Engineer: The surface this nanobody covers combines a strand edge, a helical patch of leucine and tyrosine, and nearby charged residues. The target is a thioesterase domain-containing protein from Alphaproteobacteria.

Target sequence: MRRGEVCLSAPLRPETSQQQGFGHAALAFGLGDSAAGYAALTVMPEGREVVTSEMKIHLLAPARGLRLIARGRVVKPGRRLVIVSADVFAEEDGAETHIALLTGTMVPV

Starting nanobody: QVQLQESGGGLVQPGGSLRLSCAASGTTLSLSTNGWYRQAPGKERELVASIKPDGFPIYAESVEGRFTISRDNVKNTLYLQMNSLKPEDTAMYYCRDRRTRSWGQGTQVTVSS

Predicted structure:
Amino acid sequence: MRRGEVCLSAPLRPETSQQQGFGHAALAFGLGDSAAGYAALTVMPEGREVVTSEMKIHLLAPARGLRLIARGRVVKPGRRLVIVSADVFAEEDGAETHIALLTGTMVPV
Amino acid sequence: QVQLQESGGGLVQPGGSLRLSCAASGTTLSLSTNGWYRQAPGKERELVASIKPDGFPIYAESVEGRFTISRDNVKNTLYLQMNSLKPEDTAMYYCRDRRTRSWGQGTQVTVSS
């Protein structure tokens, strides 16, 4: 794991999971927000935590595949605010489709 | 007072499986995001898997498809099922409760022939 960068994944389940009512957009947001938040934590002293102040999602394509991958990164490691982004992909058999872009602000607490 | 107690580590051959447990007291795990982290010698502690209060799981890409995080809300216990273990999974594994910022003491996992 590199400072300011975190890569996470989660299974994409189109069947009747508890997330069916939110669709792929909610899953993409949750994974992307997590990746961005954990990326922010890597540039902070150990023991600190962050909360999301704002997070915007741009949905780019439908999610098709077996899993989602989110690559989160720190854009600006400010002392009071950490600006972050995440790119979310749907993956199947090694092929990735860019399905969402997230940008946001994490607040150290 | 919050206590997190990891167990289930040990020595296993490559390709083997282990199930880690983290029993919690003094906090309710289902009210927080909980996670497993690991630290190999000479490396920084890294996230392995995380689970949100609603049960949404996430994984480090390096363990995807091999590890499964779960939580038993009745037993107040967090689990990590580790399959297809590789030598690079060798590390001390720690449980964390993010709401209380609590860590367990760790359980050693060693993957070696």
């Amino acid at each position: 794991m590199r400072r300011g960068e975190v890569c996470l994944s989660a299974p994409l389940r189109p069947e009747t999971s508890q997330q069916q009512g939110f669709g792929h957009a909610a899953l993409a947001f949750g994974l992307g927000d997590s990746a961005a938040g954990y990326a922010a934590l890597t540039v902070m002293p150990e023991g600190r935590e962050v909360v999301t102040s704002e997070m915007k999602i741009h949905l780019l394509a439908p999610a098709r595949g077996l899993r989602l991958i989110a690559r989160g990164r720190v854009v600006k490691p400010g002392r009071r605010l950490v600006i972050v982004s995440a790119d979310v992909f749907a993956e199947e058999d090694g092929a990735e489709t860019h399905i969402a872009l997230l940008t946001g602000t994490m607040v150290p607490v | 007072q919050v206590q997190l107690q990891e167990s289930g580590g040990g020595l296993v051959q490559p390709g083997g499986s282990l199930r880690l447990s983290c029993a919690a007291s003094g906090t309710t795990l289902s009210l927080s995001t909980n996670g497993w982290y690991r630290q190999a010698p000479g490396k920084e502690r890294e996230l392995v898997a995380s689970i949100k209060p609603d049960g949404f799981p996430i994984y480090a890409e390096s363990v995807e498809g091999r590890f499964t995080i779960s939580r038993d809300n009745v037993k107040n216990t967090l689990y990590l099922q580790m399959n297809s273990l590789k030598p690079e999974d060798t590390a001390m594994y720690y449980c964390r409760d993010r709401r209380t910022r609590s860590w367990g003491q760790g359980t050693q996992v060693t993957v070696s022939s």

Analyst: Structures and binding effects here are all model estimates, not measurements. Numbering is sequential along each chain, with no antibody scheme, and every mutation is in the binder.

Engineer: Take arginine 101 to lysine, in CDR3. The arginine rests against target Glu49 and hydrogen-bonds to the backbone of target Val109. True or false: the variant outperforms the starting design.

Analyst: False, they are predicted to roughly tie, so the start remains the incumbent. Lysine keeps both interactions, probably because it is also long and positively charged.

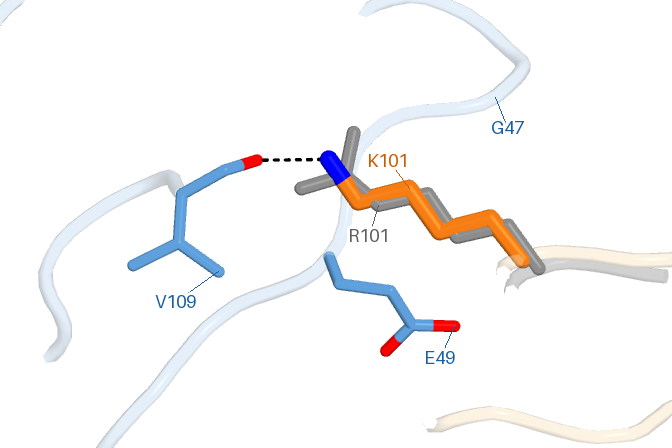
Arginine 101 to lysine near target Gly47, Glu49 and Val109, with the old side chain gray, the new one orange and target residues blue. Here and below, any dashes link polar atoms that lie close in one sampled model; the description keeps to bonds found in a majority of the models.

Engineer: How does binding shift with arginine 98 to glutamine, threonine 100 to serine and arginine 101 to asparagine? Within CDR3, Arg98 lies against target Tyr38 and forms a salt bridge with target Glu49, while Thr100 has no steady contact.

Analyst: Sharply downward in the prediction, with no reliable placement of the binder. Removing positive charge around target Glu49 is a plausible cause, but the mutations' effects can't be separated.

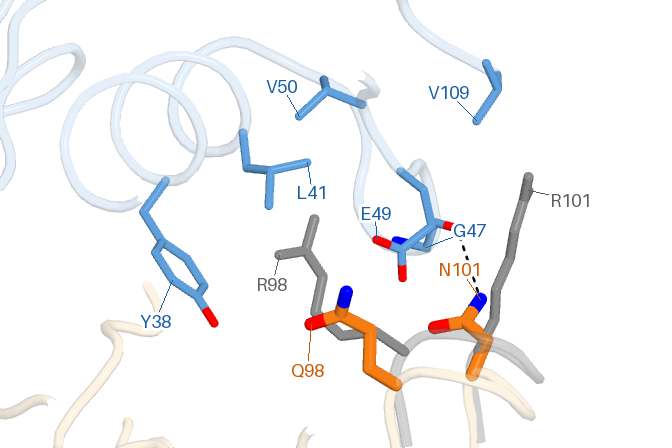
Arginine 98 to glutamine and arginine 101 to asparagine, with target Tyr38, Glu49 and Val109.

Engineer: Next are threonine 33 to isoleucine, isoleucine 58 to leucine and arginine 101 to leucine. Thr33 in CDR1 grazes target Tyr38, and Ile58 in CDR2 nestles against target Leu8, Leu31 and Tyr38. Tighter or looser?

Analyst: Looser, as modelled, and the pose is uncertain. Leucine at 101 has no side-chain hydrogen bond donor, though altered shapes at 33 or 58 could also matter.

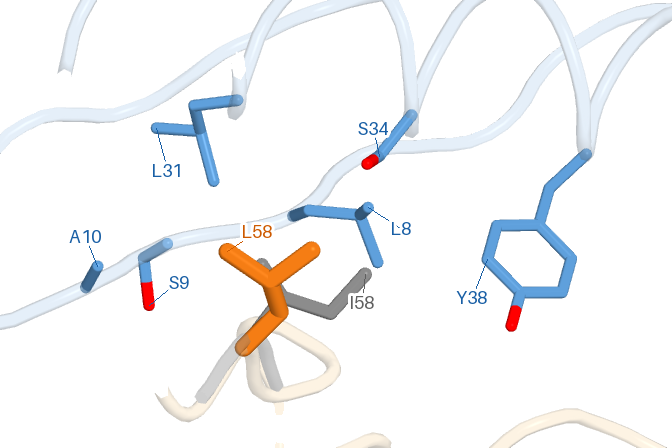
Isoleucine 58 to leucine among target Leu8, Leu31 and Tyr38.

Engineer: Pro57 in CDR2 only brushes target Ala10 and Arg13. True or false: proline 57 to alanine beats the incumbent.

Analyst: True, by prediction, and it becomes the incumbent. Alanine merely brushes target Ala10, so contacts don't explain the gain. Removing proline's ring may let the backbone settle more comfortably.

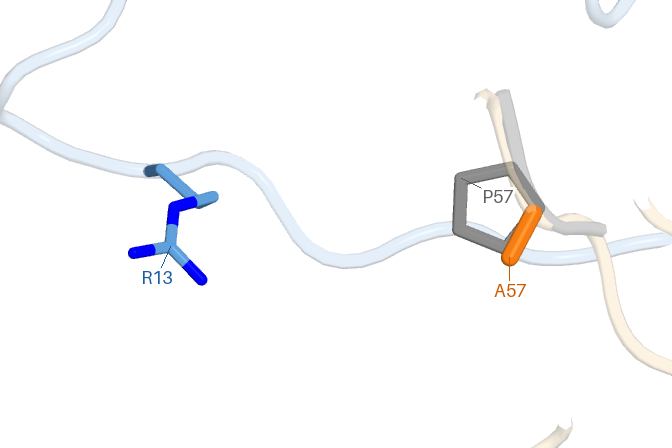
Proline 57 to alanine near target Arg13.

Engineer: Does binding shift with serine 50 to arginine plus arginine 101 to phenylalanine? Ser50 in CDR2 hydrogen-bonds to target Tyr38, and Arg101 still leans on target Glu49.

Analyst: Predicted binding falls steeply, and no dependable pose emerges. A bulky charge beside target Tyr38 could be responsible, as could losing the charge near Glu49.

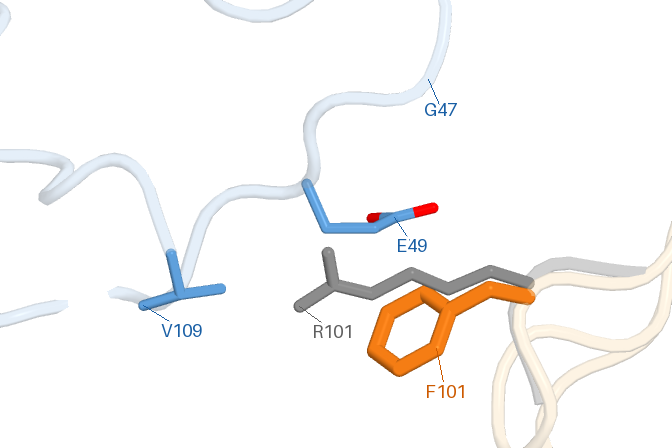
Arginine 101 to phenylalanine, overlaid on the incumbent's pose, with target Gly47, Glu49 and Val109.

Engineer: Now lysine 52 to arginine, tyrosine 59 to arginine and arginine 101 to aspartate. In CDR2, Lys52 skims target Gly30 and Ser34, and Tyr59 makes a backbone-to-backbone hydrogen bond with target Ser9. Tighter or looser?

Analyst: Much looser is the prediction, without a trustworthy pose. Aspartate might be repelled by target Glu49, but this trial doesn't isolate it.

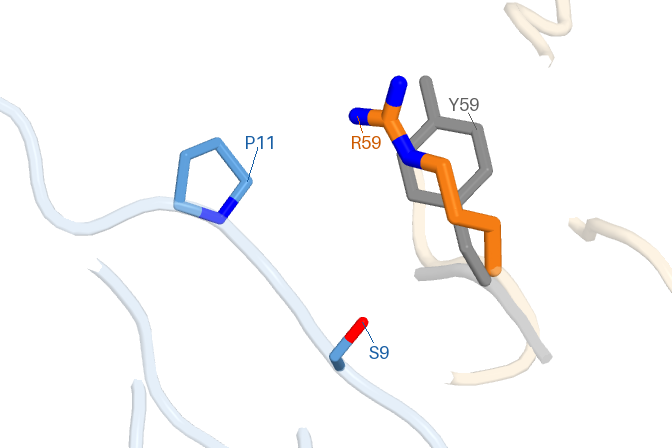
Tyrosine 59 to arginine beside target Ser9 and Pro11.

Engineer: Ile58 sits against target Leu8 and Leu31. True or false: isoleucine 58 to tyrosine outperforms the incumbent.

Analyst: False, it is expected to underperform. Tyrosine keeps those neighbors and also reaches target Ser34, yet a compact aliphatic side chain seems to fit between the leucines better. More contact need not mean better fit.

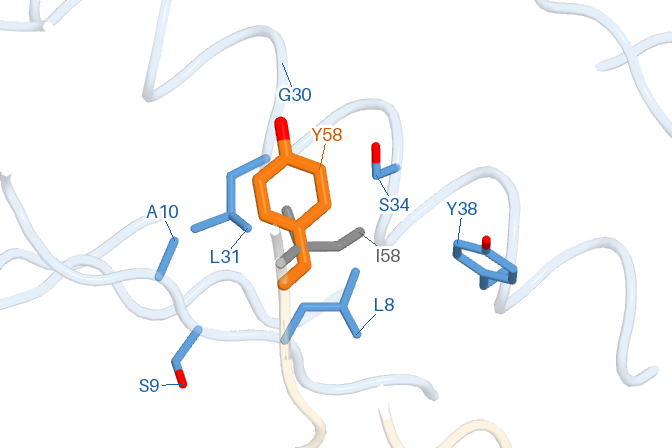
Isoleucine 58 to tyrosine with target Leu8, Leu31 and Ser34.

Engineer: Thr28 in CDR1 has no lasting contact with the target. How does binding shift with threonine 28 to aspartate?

Analyst: Essentially no shift is predicted, and the incumbent stays. Aspartate finds no partner either, so its charge probably just faces solvent.

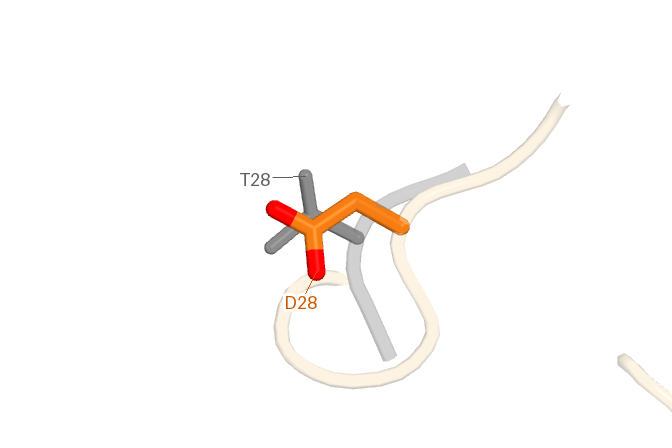
Threonine 28 to aspartate, with no target residue close enough to draw.

Engineer: Consider isoleucine 58 to glutamine, tyrosine 59 to lysine and arginine 98 to leucine. The old residues engage the target's leucines, its Ser9 backbone, and its Tyr38 and Glu49, respectively. Tighter or looser?

Analyst: Far looser in the model, which can't place the binder with confidence. A polar group replaces a hydrophobic one at 58 and the charge at 98 disappears. Either could hurt, as could the lysine.

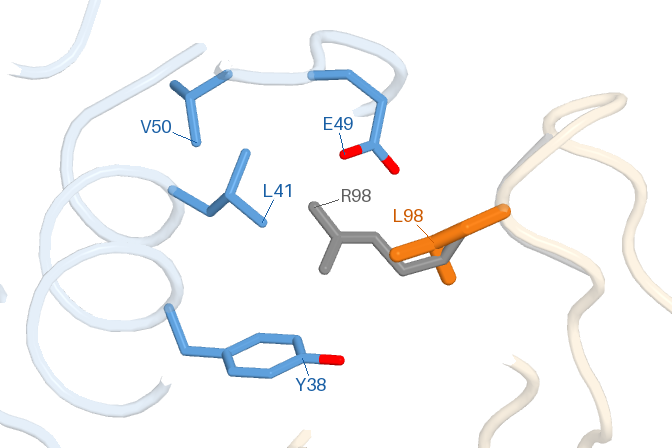
Arginine 98 to leucine, overlaid on the incumbent's pose, with target Tyr38 and Glu49.

Engineer: Tyr59 holds target Ser9 through its backbone. True or false: tyrosine 59 to tryptophan outperforms the incumbent.

Analyst: True, the prediction improves, and tryptophan is carried forward. It keeps the backbone bond and lies against target Ala10 and Pro11. That nonpolar contact may outweigh a lost salt bridge between binder Glu61 and target Arg71.

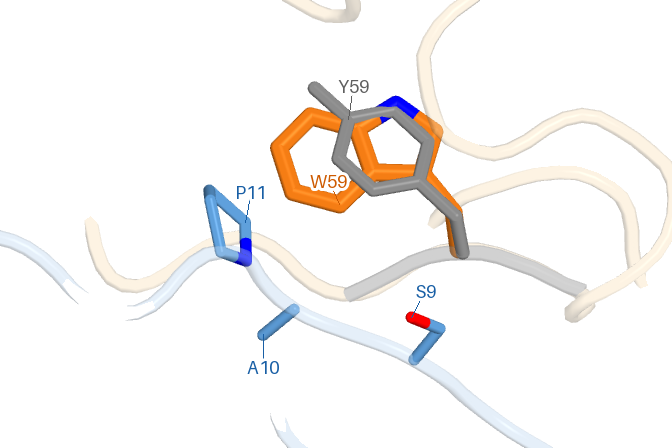
Tyrosine 59 to tryptophan beside target Ser9, Ala10 and Pro11.

Engineer: What shift comes with aspartate 54 to asparagine, alanine 57 to proline and tryptophan 59 to tyrosine? Asp54 in CDR2 has no stable contact, Ala57 grazes target Ala10, and Trp59 covers target Ala10 and Pro11.

Analyst: A large predicted drop. Asn54 scarcely meets target Phe22, and Pro57 grazes Ala10. Tyr59 keeps target Ser9 and Pro11 but loses Ala10, while binder Phe56 leaves target Gly30. Undoing both earlier gains probably contributes, with asparagine's share unknown.

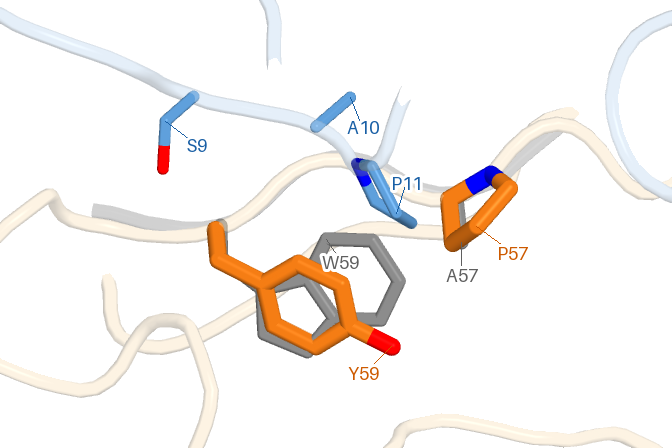
Tryptophan 59 to tyrosine and alanine 57 to proline along target Ser9, Ala10 and Pro11.

Engineer: Then threonine 33 to valine, phenylalanine 56 to tryptophan and tryptophan 59 to histidine. Thr33 brushes target Tyr38, Phe56 in CDR2 contacts target Phe22, Leu27 and Gly30, and Trp59 sits as before. Tighter or looser?

Analyst: Predicted tighter, so all three enter the incumbent. Val33 still brushes target Tyr38, Trp56 covers target Leu27 and Gly30, and His59 retains only the backbone bond. Binder Glu61 gains contact with target Ser9 and binder Arg101 bonds to the target's Gly47 backbone, while binder Ile58 and Arg98 stop packing against Tyr38. A broad ring may suit the space over glycine, but no single mutation can be credited.

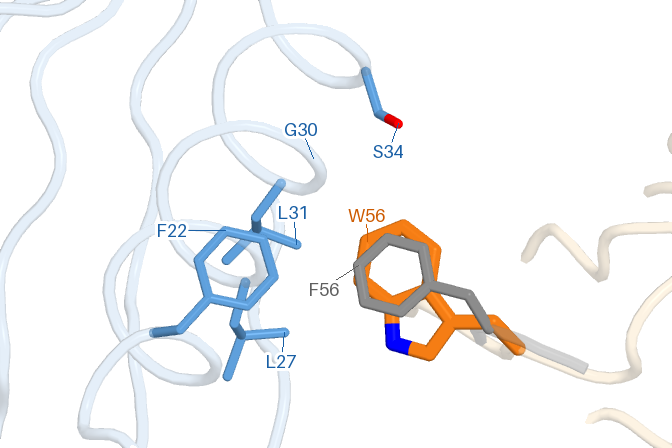
Phenylalanine 56 to tryptophan near target Phe22, Leu27 and Gly30.

Engineer: Arg98 hydrogen-bonds to target Tyr38 and pairs with target Glu49. True or false: arginine 98 to valine beats the incumbent.

Analyst: False, computed binding is far weaker. Valine touches target Glu49 but offers neither salt bridge nor hydrogen bond, and binder Arg101 stops resting on that glutamate. This lone mutation suggests a long, positive side chain matters here.

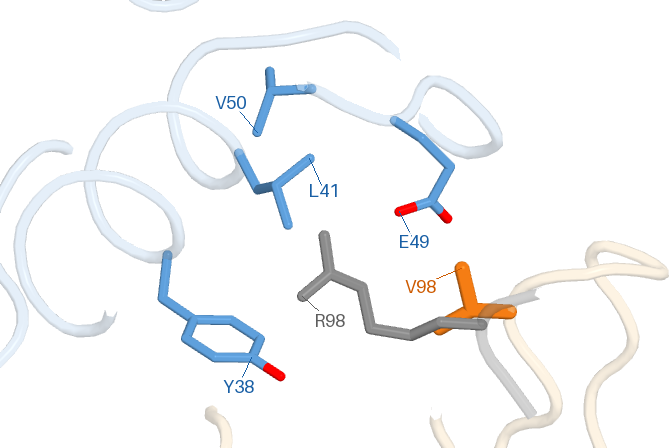
Arginine 98 to valine with target Tyr38 and Glu49.

Engineer: His59 bonds to the backbone of target Ser9. Does histidine 59 to tyrosine shift binding?

Analyst: Downward, the model says. The backbone bond survives and binder Arg98 regains packing with target Tyr38, but binder Ser50 loses its own, and binder Glu61 loses a salt bridge to target Arg67. Those rearrangements may be responsible. Size alone isn't the explanation, since tryptophan also beats tyrosine in an earlier background.

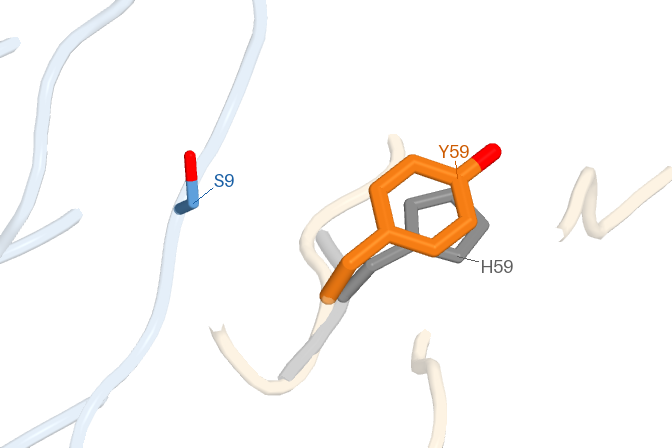
Histidine 59 to tyrosine beside target Ser9.

Engineer: At that same contact with target Ser9, is histidine 59 to proline tighter or looser?

Analyst: Much looser by prediction, with no convincing pose. Proline lacks a backbone amide hydrogen and restricts the chain, so it probably disrupts pairing with the target's strand.

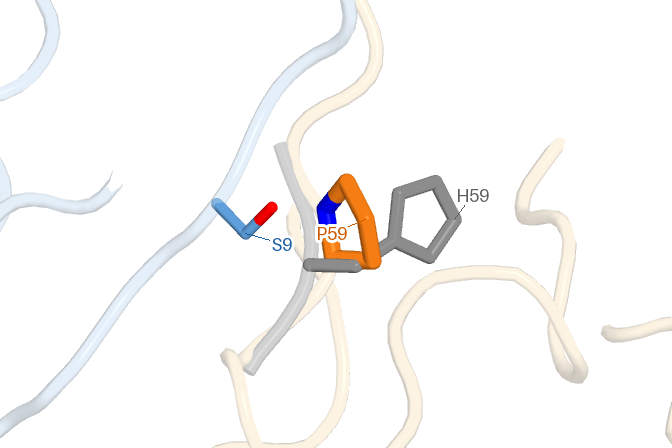
Histidine 59 to proline, overlaid on the incumbent's pose, beside target Ser9.

Engineer: Take serine 50 to phenylalanine with arginine 96 to tyrosine. Ser50 touches and hydrogen-bonds to target Tyr38, and Arg96 in CDR3 forms a salt bridge with target Glu49. True or false: the pair outperforms the incumbent.

Analyst: True, as modelled, and both are kept. Phe50 fits against target Leu8, Ser34 and Tyr38, while Tyr96 touches and hydrogen-bonds to target Glu49. Binder Arg98 trades its hydrogen bond with Tyr38 for one to the target's Val50 backbone. Filling a largely hydrophobic space while keeping the glutamate partnered could explain the gain, though neither mutation is tested alone.

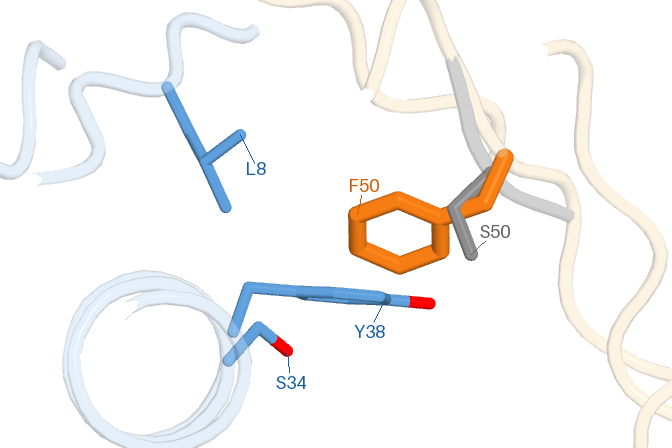
Serine 50 to phenylalanine among target Leu8, Ser34 and Tyr38.

Engineer: With Phe50 against target Leu8, Ser34 and Tyr38, how does phenylalanine 50 to lysine shift binding?

Analyst: Steeply downward in the prediction. Lysine hydrogen-bonds to target Ser34 and touches Tyr38 but abandons Leu8. Elsewhere, binder Tyr37 gains target Tyr38 and binder Trp56 trades target Gly30 for Ala10. Binder Glu64 loses its salt bridge to target Arg67, and binder Tyr96 its packing on Glu49. Burying a charge here probably costs more than the new bonds repay.

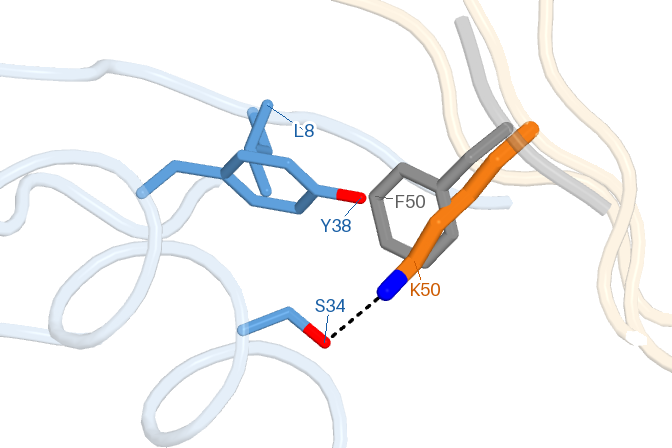
Phenylalanine 50 to lysine among target Leu8, Ser34 and Tyr38.

Engineer: Which design comes out best overall?

Analyst: The one carrying Val33, Phe50, Trp56, Ala57, His59 and Tyr96. It is predicted to bind far better than the start, with a confidently modelled interface.

Final sequence: QVQLQESGGGLVQPGGSLRLSCAASGTTLSLSVNGWYRQAPGKERELVAFIKPDGWAIHAESVEGRFTISRDNVKNTLYLQMNSLKPEDTAMYYCYDRRTRSWGQGTQVTVSS

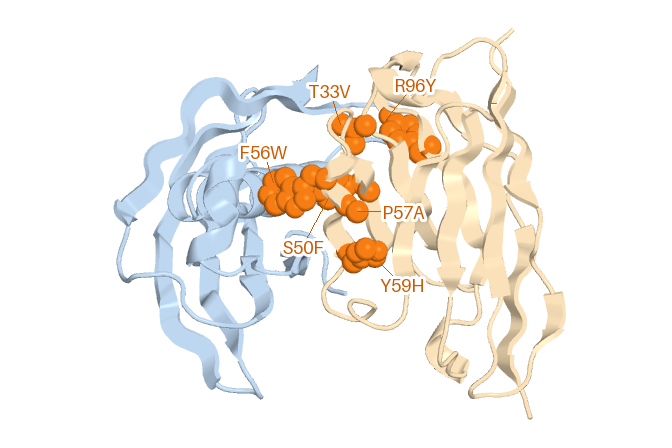
The whole final complex, with the target pale blue, the binder pale orange and side chains that differ from the start as orange spheres.

Engineer: What does this target want from a binder?

Analyst: The predictions favor hydrophobic cover over target Leu8, Leu27, Leu31 and Tyr38, supplied by binder Leu47, Phe50, Trp56 and a compact Ile58. Along the target's strand, they favor backbone bonds from binder 59 to Ser9 and from binder 61 to Cys7, with histidine or tryptophan over tyrosine at 59, and alanine over proline at 57.

Around target Glu49, the favored arrangement is arginine at binder 98, a long positive side chain at 101 and a hydrogen bond donor at 96. The framework adds salt bridges: binder Glu61 and Glu64 to target Arg67, binder Glu44 to target Arg3, and binder Arg45 to target Glu46. The predictions argue against positive charge at 50, tyrosine at 58, proline at 59 and removing the charge at 98.